# Reading a nanobody interface, mutation by mutation

Our target is a winged helix DNA-binding domain-containing protein, or possibly one domain of it: MINISNLNKEFESRVRLGIMSVLMVNEWVDFTEMKNLLEITDGNLASHSTALEKSDYIEVKKEFVGKKPRTSYRATASGKKAFDEHLTALEKLLGR

Our starting binder is this nanobody: EVQLVESGGGLVKPGGSLRLSCAASGFTISNHRTHWFRQAPGKEREFVSAIGVIGSTTAADSVKGRFTISRDNAKNSLYLQMNSLRAEDTAVYYCVTLFRSTGGMTYYWGQGTLVTVSS

A model of the two together, with the target as the first chain:
Amino acid sequence: MINISNLNKEFESRVRLGIMSVLMVNEWVDFTEMKNLLEITDGNLASHSTALEKSDYIEVKKEFVGKKPRTSYRATASGKKAFDEHLTALEKLLGR
Amino acid sequence: EVQLVESGGGLVKPGGSLRLSCAASGFTISNHRTHWFRQAPGKEREFVSAIGVIGSTTAADSVKGRFTISRDNAKNSLYLQMNSLRAEDTAVYYCVTLFRSTGGMTYYWGQGTLVTVSS
């Protein structure tokens, strides 16, 4: 029997999965670094990061380096827990 | 050259204890979610326990309270302390590590170590 109801819909996106996997091992990662690590577009990163922030899974910090805006991301405690729970649910499916 | 080498399996009586080890090489174990899985004869592979990057642990209901996963980052090793062993715990136990790849995530499996629980 396979129980997919325990999977987190936010992590069904491969982009959002990728964002969380980076942030599990790094604290503040800026926009440019994240985009390059995932090999995605600016708009793709912006939309998925907004979805994660709305779910309280990441924190977004906006600041200026000189006059240039800089956006950085980190996982919240809630996001890290939700990600681990999602992975556990997947792994239990592998063993069924 | 990622390698996961399990050890510590053997024959043990019901109620006994055993500690499994997994030596990791080619990567830093603390940067990855790592796991024990097992496969009993004639059965599907089964999740046993996992330890996440941040150190949080989970375990299957069938082993909760009896098995404890841990990690020694200095030795780059994963452990499973198995207590109160039962005949149904007889299986090949695998060390498993989750890696991020371009198209998603990949589980890398060791070769396994046999645990037999028998009178």

The site is mostly helical. On the target, the acidic D84 and E91 lie alongside T88, near the hydrophobic L17, M24, V25, F83 and L87 and the small, polar S21. The nanobody approaches with all three CDR loops and part of its framework. Numbering is sequential along each chain, with no antibody scheme.

The structures and binding changes we discuss are all computed predictions rather than measurements. We compare each mutant with the parent, meaning the best design so far.

## H35Y and A50N

This mutant is predicted to underperform the parent by a wide margin. In the parent, H35 of CDR1 packs against target E91 and hydrogen-bonds to it, while A50 of CDR2 only grazes it. The mutant has no reliable pose. Larger side chains may crowd that glutamate, but we cannot separate the two mutations.

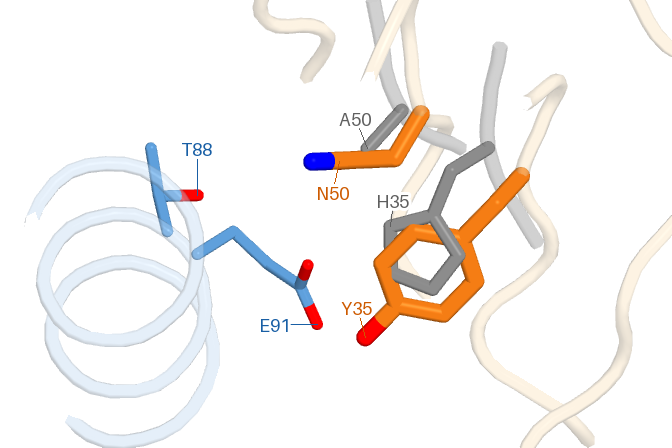
H35Y and A50N near target T88 and E91, with old side chains in gray, new ones in orange and target residues in blue. Here and below, any dashes link polar atoms that lie close in one sampled model; only those that persist from model to model count as bonds in the text.

## R33S and Y107L

Here the computed result is a large loss of binding. The parent's R33, in CDR1, forms salt bridges with target D84 and E91, hydrogen-bonds to T88, and lies against L87 and E91. Its Y107, in CDR3, also hydrogen-bonds to target E91. We get no trustworthy mutant structure, but removing two polar partners of one carboxylate is a plausible cause.

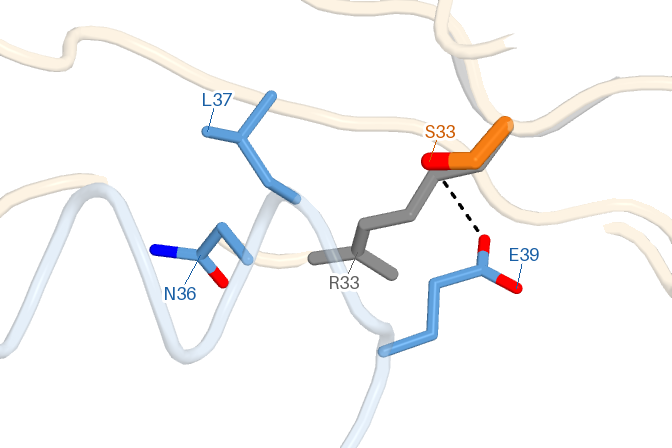
R33S, with the parent overlaid on the mutant's pose, and target N36, L37 and E39.

## V53G

Predicted binding by V53G trails that of the parent. V53, in CDR2, rests against target V25, and the mutant cannot be placed with confidence. Glycine has no side chain to make that hydrophobic contact, and it may also loosen the loop.

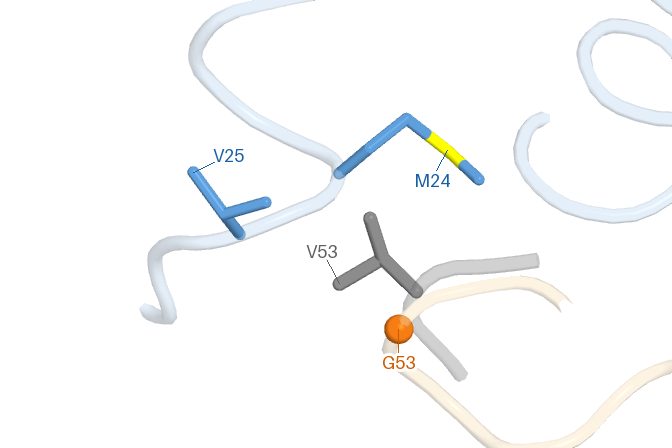
V53G with target M24 and V25.

## R33L and V53M

With R33L and V53M in place, the nanobody is expected to bind far more weakly. Leucine cannot reproduce the arginine's salt bridges to target D84 and E91, and methionine puts a longer chain where valine meets target V25. The lost charge is a natural suspect, though the pose is uncertain and either mutation could contribute.

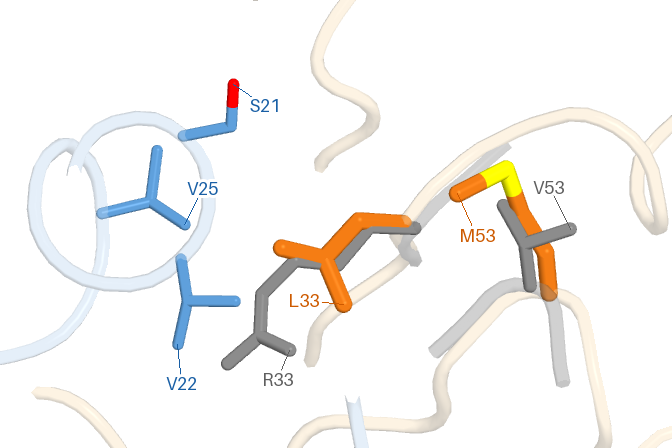
R33L and V53M, with the parent overlaid on the mutant's pose, and target S21, V22 and V25.

## H35F

Set against the parent, H35F is judged far worse in predicted binding. Phenylalanine keeps an aromatic ring but lacks the nitrogens that let histidine hydrogen-bond to target E91. There is no dependable pose to inspect, yet this single mutation suggests that histidine's polarity, or its smaller size, matters. Our parent is still the starting design.

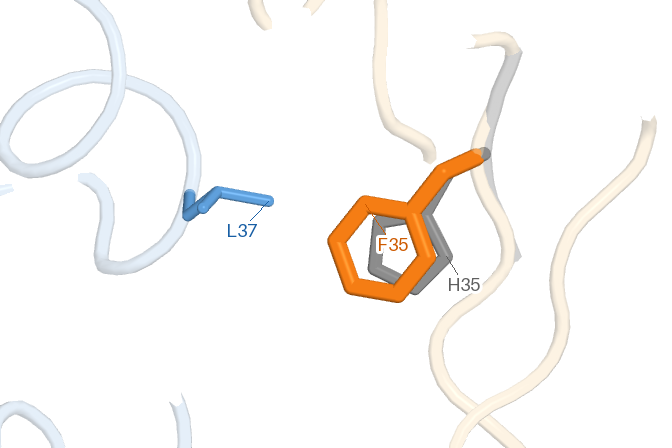
H35F, with the parent overlaid on the mutant's pose, and target L37.

## R100I

For R100I, predicted binding is much higher. The parent's R100, in CDR3, hydrogen-bonds to target S21. Isoleucine gives up that bond and packs against target L17, S21 and F83. Other loops gain contacts too: binder N31 meets target V25, and binder V53 and I54 both meet target M24.

Why might that trade pay? This patch is largely hydrophobic, so a compact, branched hydrocarbon probably suits it better than a long, charged side chain that is costly to take out of water. We carry R100I forward in the new parent.

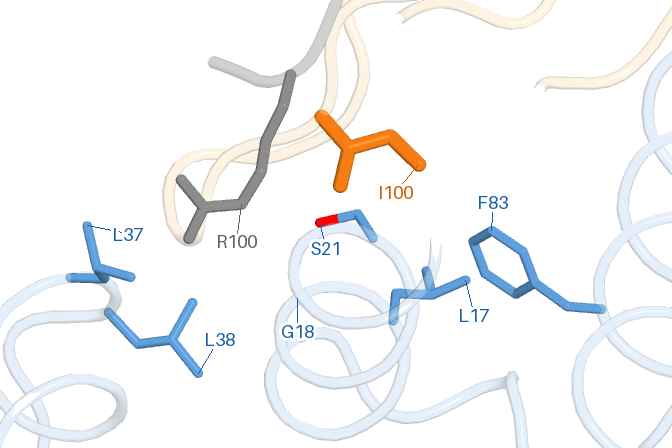
R100I with target L17, G18, S21, L37, L38 and F83.

## L98A

The L98A mutant falls far short of the parent in modelled binding. L98, in CDR3, sits against target L87, whereas alanine makes no lasting contact. Binder I100 and M105 now touch L87, apparently without compensating, and binder I54 and T102 lose contacts with target M24 and R14, respectively. The leucine probably fills space at the interface and may support the loop's shape. We keep it.

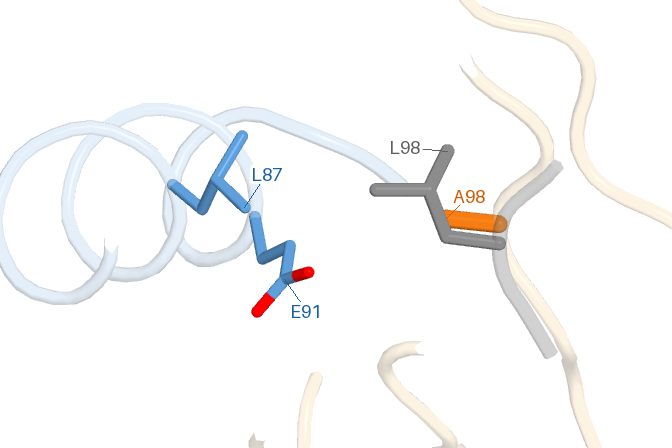
L98A with target L87 and E91.

## A59E

For binding by A59E, the computed result is near parity with the parent. Alanine and glutamate at this CDR2 position both only brush target K92, so the opposite charges yield no salt bridge. The backbone hydrogen bond from binder T102 to target R14 disappears at little apparent cost. The parent stays.

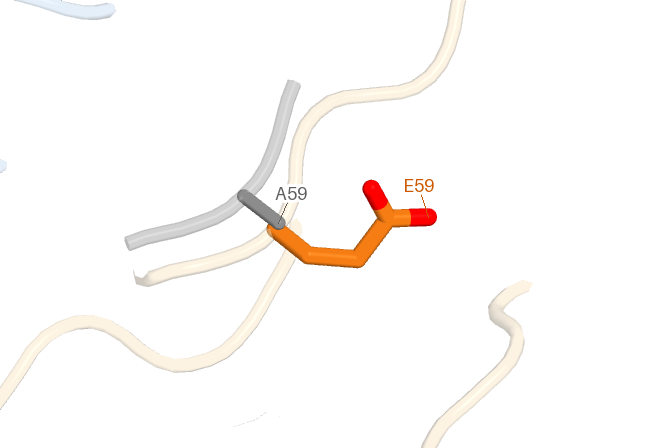
A59E, with no target residue close enough to draw.

## R33K

Modelled binding by R33K falls behind the parent's. Lysine keeps the salt bridge to target E91, the hydrogen bond to T88 and the packing against L87, but loses the bridge to D84. Binder F47 and V53 also shed contacts. We can infer that charge alone is insufficient: arginine's broad guanidinium group spans two acids, while lysine's amine here reaches only one. R33 stays.

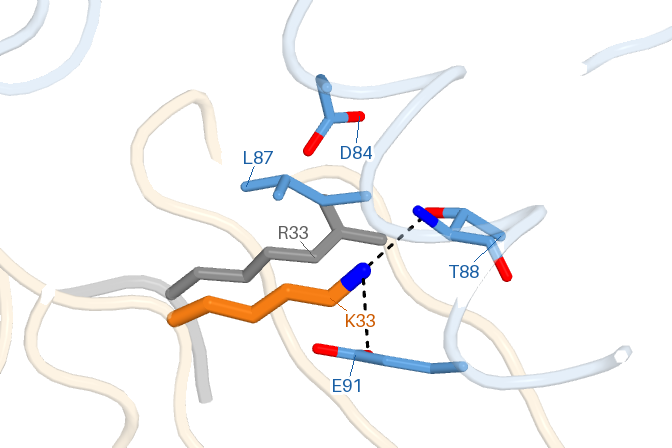
R33K with target D84, L87, T88 and E91.

## A59I

With A59I in place, the binder is predicted to roughly match the parent. Alanine is barely within reach of target K92, and isoleucine finds no steady partner. Binder N31 and T102 lose contacts with target V25 and R14, respectively, with little effect. Position 59 seems peripheral, tolerating both a charged and a hydrophobic replacement, and we retain alanine.

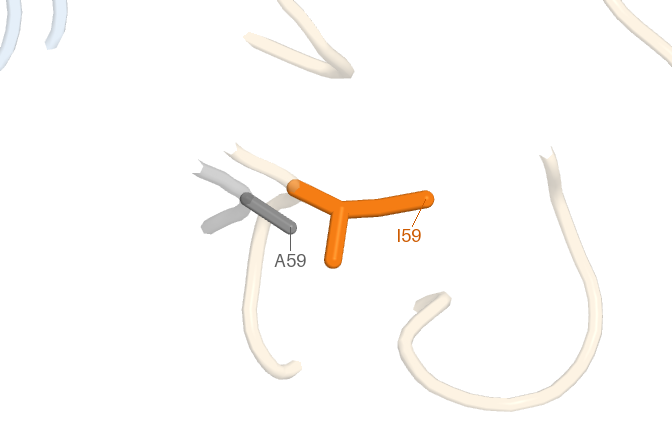
A59I, with no target residue close enough to draw.

## I54Y and I100Q

Compared with the parent, this mutant is judged far worse in computed binding. In CDR2, Y54 touches target M24 and K80, as isoleucine does. Q100 hydrogen-bonds to target S21 but gives up the packing against L17 and F83, and binder N31 and V53 come away from target V25.

Notice that glutamine behaves much like the original arginine. That points to a need for hydrophobic packing at position 100, although the tyrosine may share the blame. We keep neither mutation.

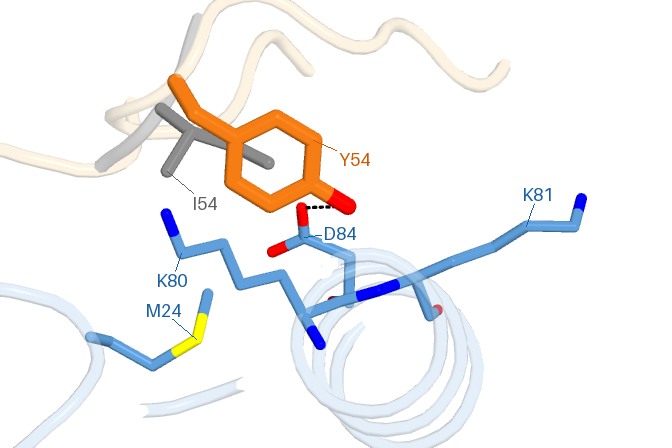
I54Y with target M24, K80, K81 and D84.

## N31K

For N31K, predicted binding is about steady. Either side chain at this CDR1 position leans on target V25, which suggests the contact needs neither an amide nor a charge. The bond from binder T102 to target R14 again drops out with little consequence. The parent is unchanged.

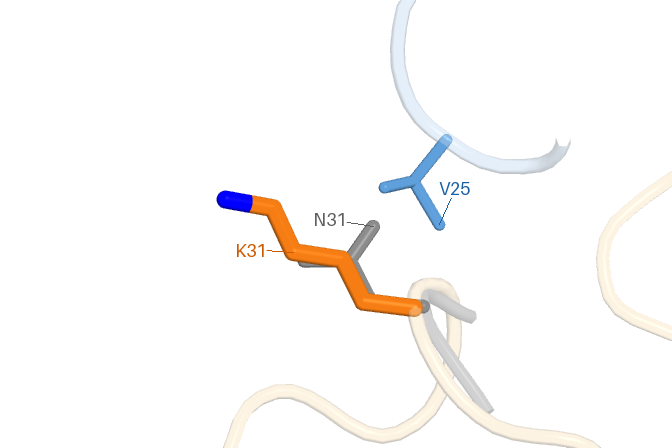
N31K with target V25.

## R33N and T102V

This pair is predicted to underperform the parent severely. N33 still touches target L87 but loses the polar links to D84, T88 and E91, and binder Y107 loses its hydrogen bond to E91 too. In CDR3, V102 keeps threonine's contacts with target R14 and L38 and adds I40. The contacts thus implicate the short, neutral asparagine, without isolating it. Neither mutation goes forward.

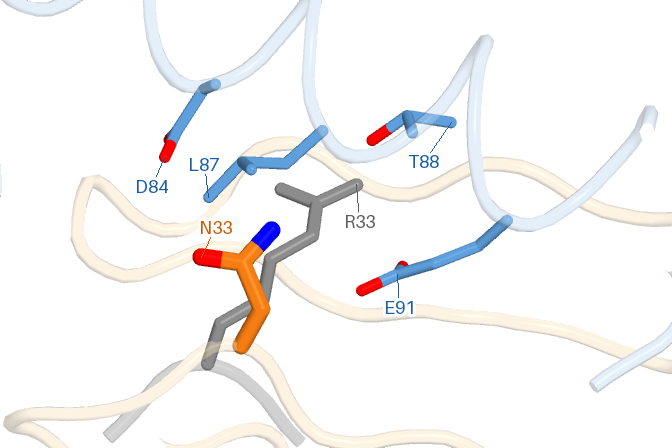
R33N with target D84, L87, T88 and E91.

## R33N and A50K

When we examine R33N with A50K, the result is a large predicted loss of binding. N33 hardly reaches the arginine's former partners. K50, however, takes over much of that role, forming salt bridges with target D84 and E91 and hydrogen bonds with T88 and the D84 backbone.

So the contacts do not fully explain the outcome. Perhaps burying a lysine here is costly, or arginine's packing matters alongside its charge. We stay with the parent.

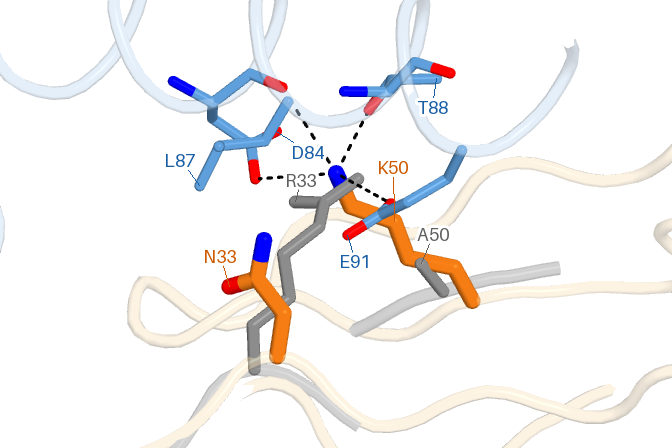
R33N and A50K with target D84, L87, T88 and E91.

## G52S and G103A

Predicted binding by this mutant surpasses the parent's. Both glycines make only glancing contact with the target. In CDR2, S52 now hydrogen-bonds to target D84, while binder S56 gives up its own bond to that residue. In CDR3, A103 makes a backbone hydrogen bond to target R14, and M105 gains contact with target L87.

Replacing glycines may also stiffen the loops and lower the cost of ordering them. We cannot credit either mutation alone, and both enter the new parent.

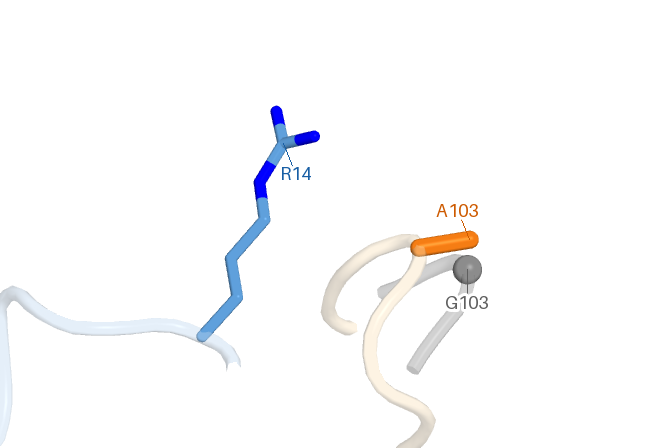
G103A with target R14.

## R33H and I54W

With these mutations in place, the binder is expected to lag far behind the parent. Histidine is shorter than arginine and mostly neutral, so it is unlikely to bridge target D84 and E91. Tryptophan adds bulk where I54 meets target M24 and K80. With no reliable pose, both explanations are tentative. We keep the parent.

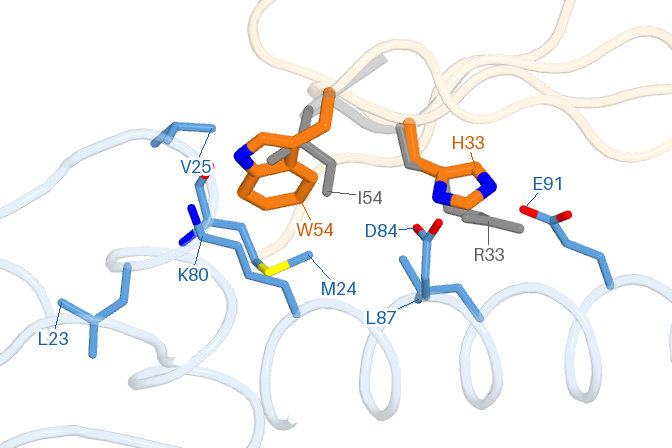
R33H and I54W with target L23, M24, V25, K80, D84, L87 and E91.

## G104E

Weighed against the parent, G104E is judged about equivalent in predicted binding. Like glycine, glutamate at this CDR3 position only skims target R14, forming no salt bridge. Binder E44 loses its hydrogen bond to the backbone of target R96, and binder M105 leaves target L87, with little net effect. We retain glycine.

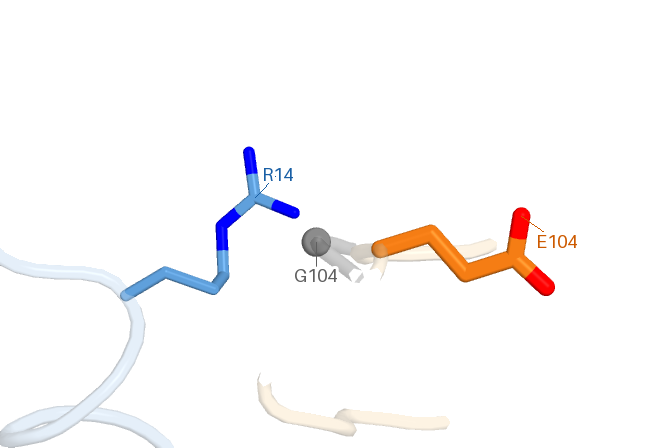
G104E with target R14.

## H35F and T102I

For H35F with T102I, computed binding is much lower. F35 still packs against target E91 but cannot hydrogen-bond to it. I102 keeps contact with target V15, trades L38 for I40 and gains a backbone hydrogen bond to R14. In the binder's framework, F37 and E44 lose contacts along target L94 to R96. Since H35F alone is strongly unfavorable in an earlier parent, it is the likelier cause. Neither mutation is kept.

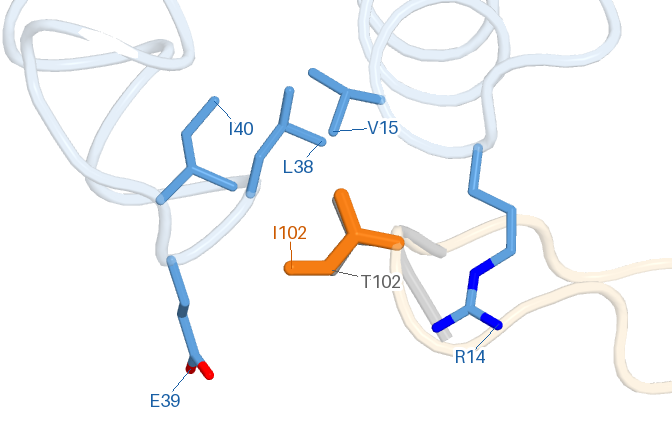
T102I with target R14, V15, L38, E39 and I40.

## The final design

The best design overall carries G52S, R100I and G103A: EVQLVESGGGLVKPGGSLRLSCAASGFTISNHRTHWFRQAPGKEREFVSAISVIGSTTAADSVKGRFTISRDNAKNSLYLQMNSLRAEDTAVYYCVTLFISTAGMTYYWGQGTLVTVSS

It is predicted to bind far better than the starting nanobody, and its interface is modelled with confidence.

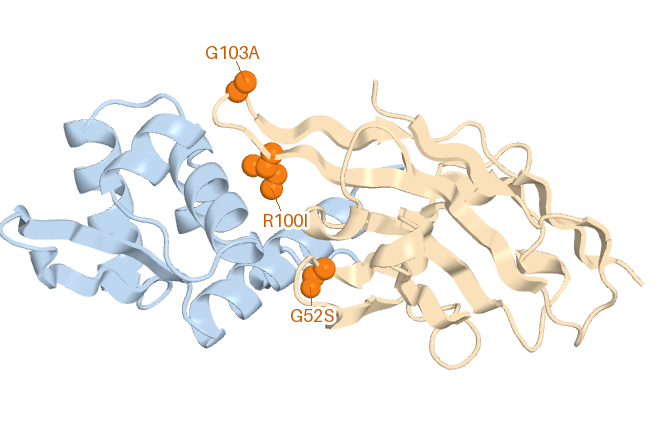
The whole final complex, with the target in pale blue, the binder in pale orange and the side chains that differ from the start as orange spheres.

## What this target wants

First, the predictions favor well-placed polar partners for target D84 and E91. Binder R33 spans both acids, and even lysine falls short there. H35 and Y107 hydrogen-bond to target E91, though Y107 is never tested alone.

Second, they favor aliphatic side chains on the hydrophobic surface: binder I100 against target L17 and F83, binder L98 against target L87, and binder V53 against target M24 and V25. The small binder residues S52 and A103 are favored as a pair, hydrogen-bonding to target D84 and R14.

They argue against replacing binder R33, putting phenylalanine at 35, trimming 53 or 98, or placing a long polar side chain at 100. Binder positions 31, 59 and 104 tolerate the mutations tried, but simply placing a charge near an opposite one brings no predicted gain.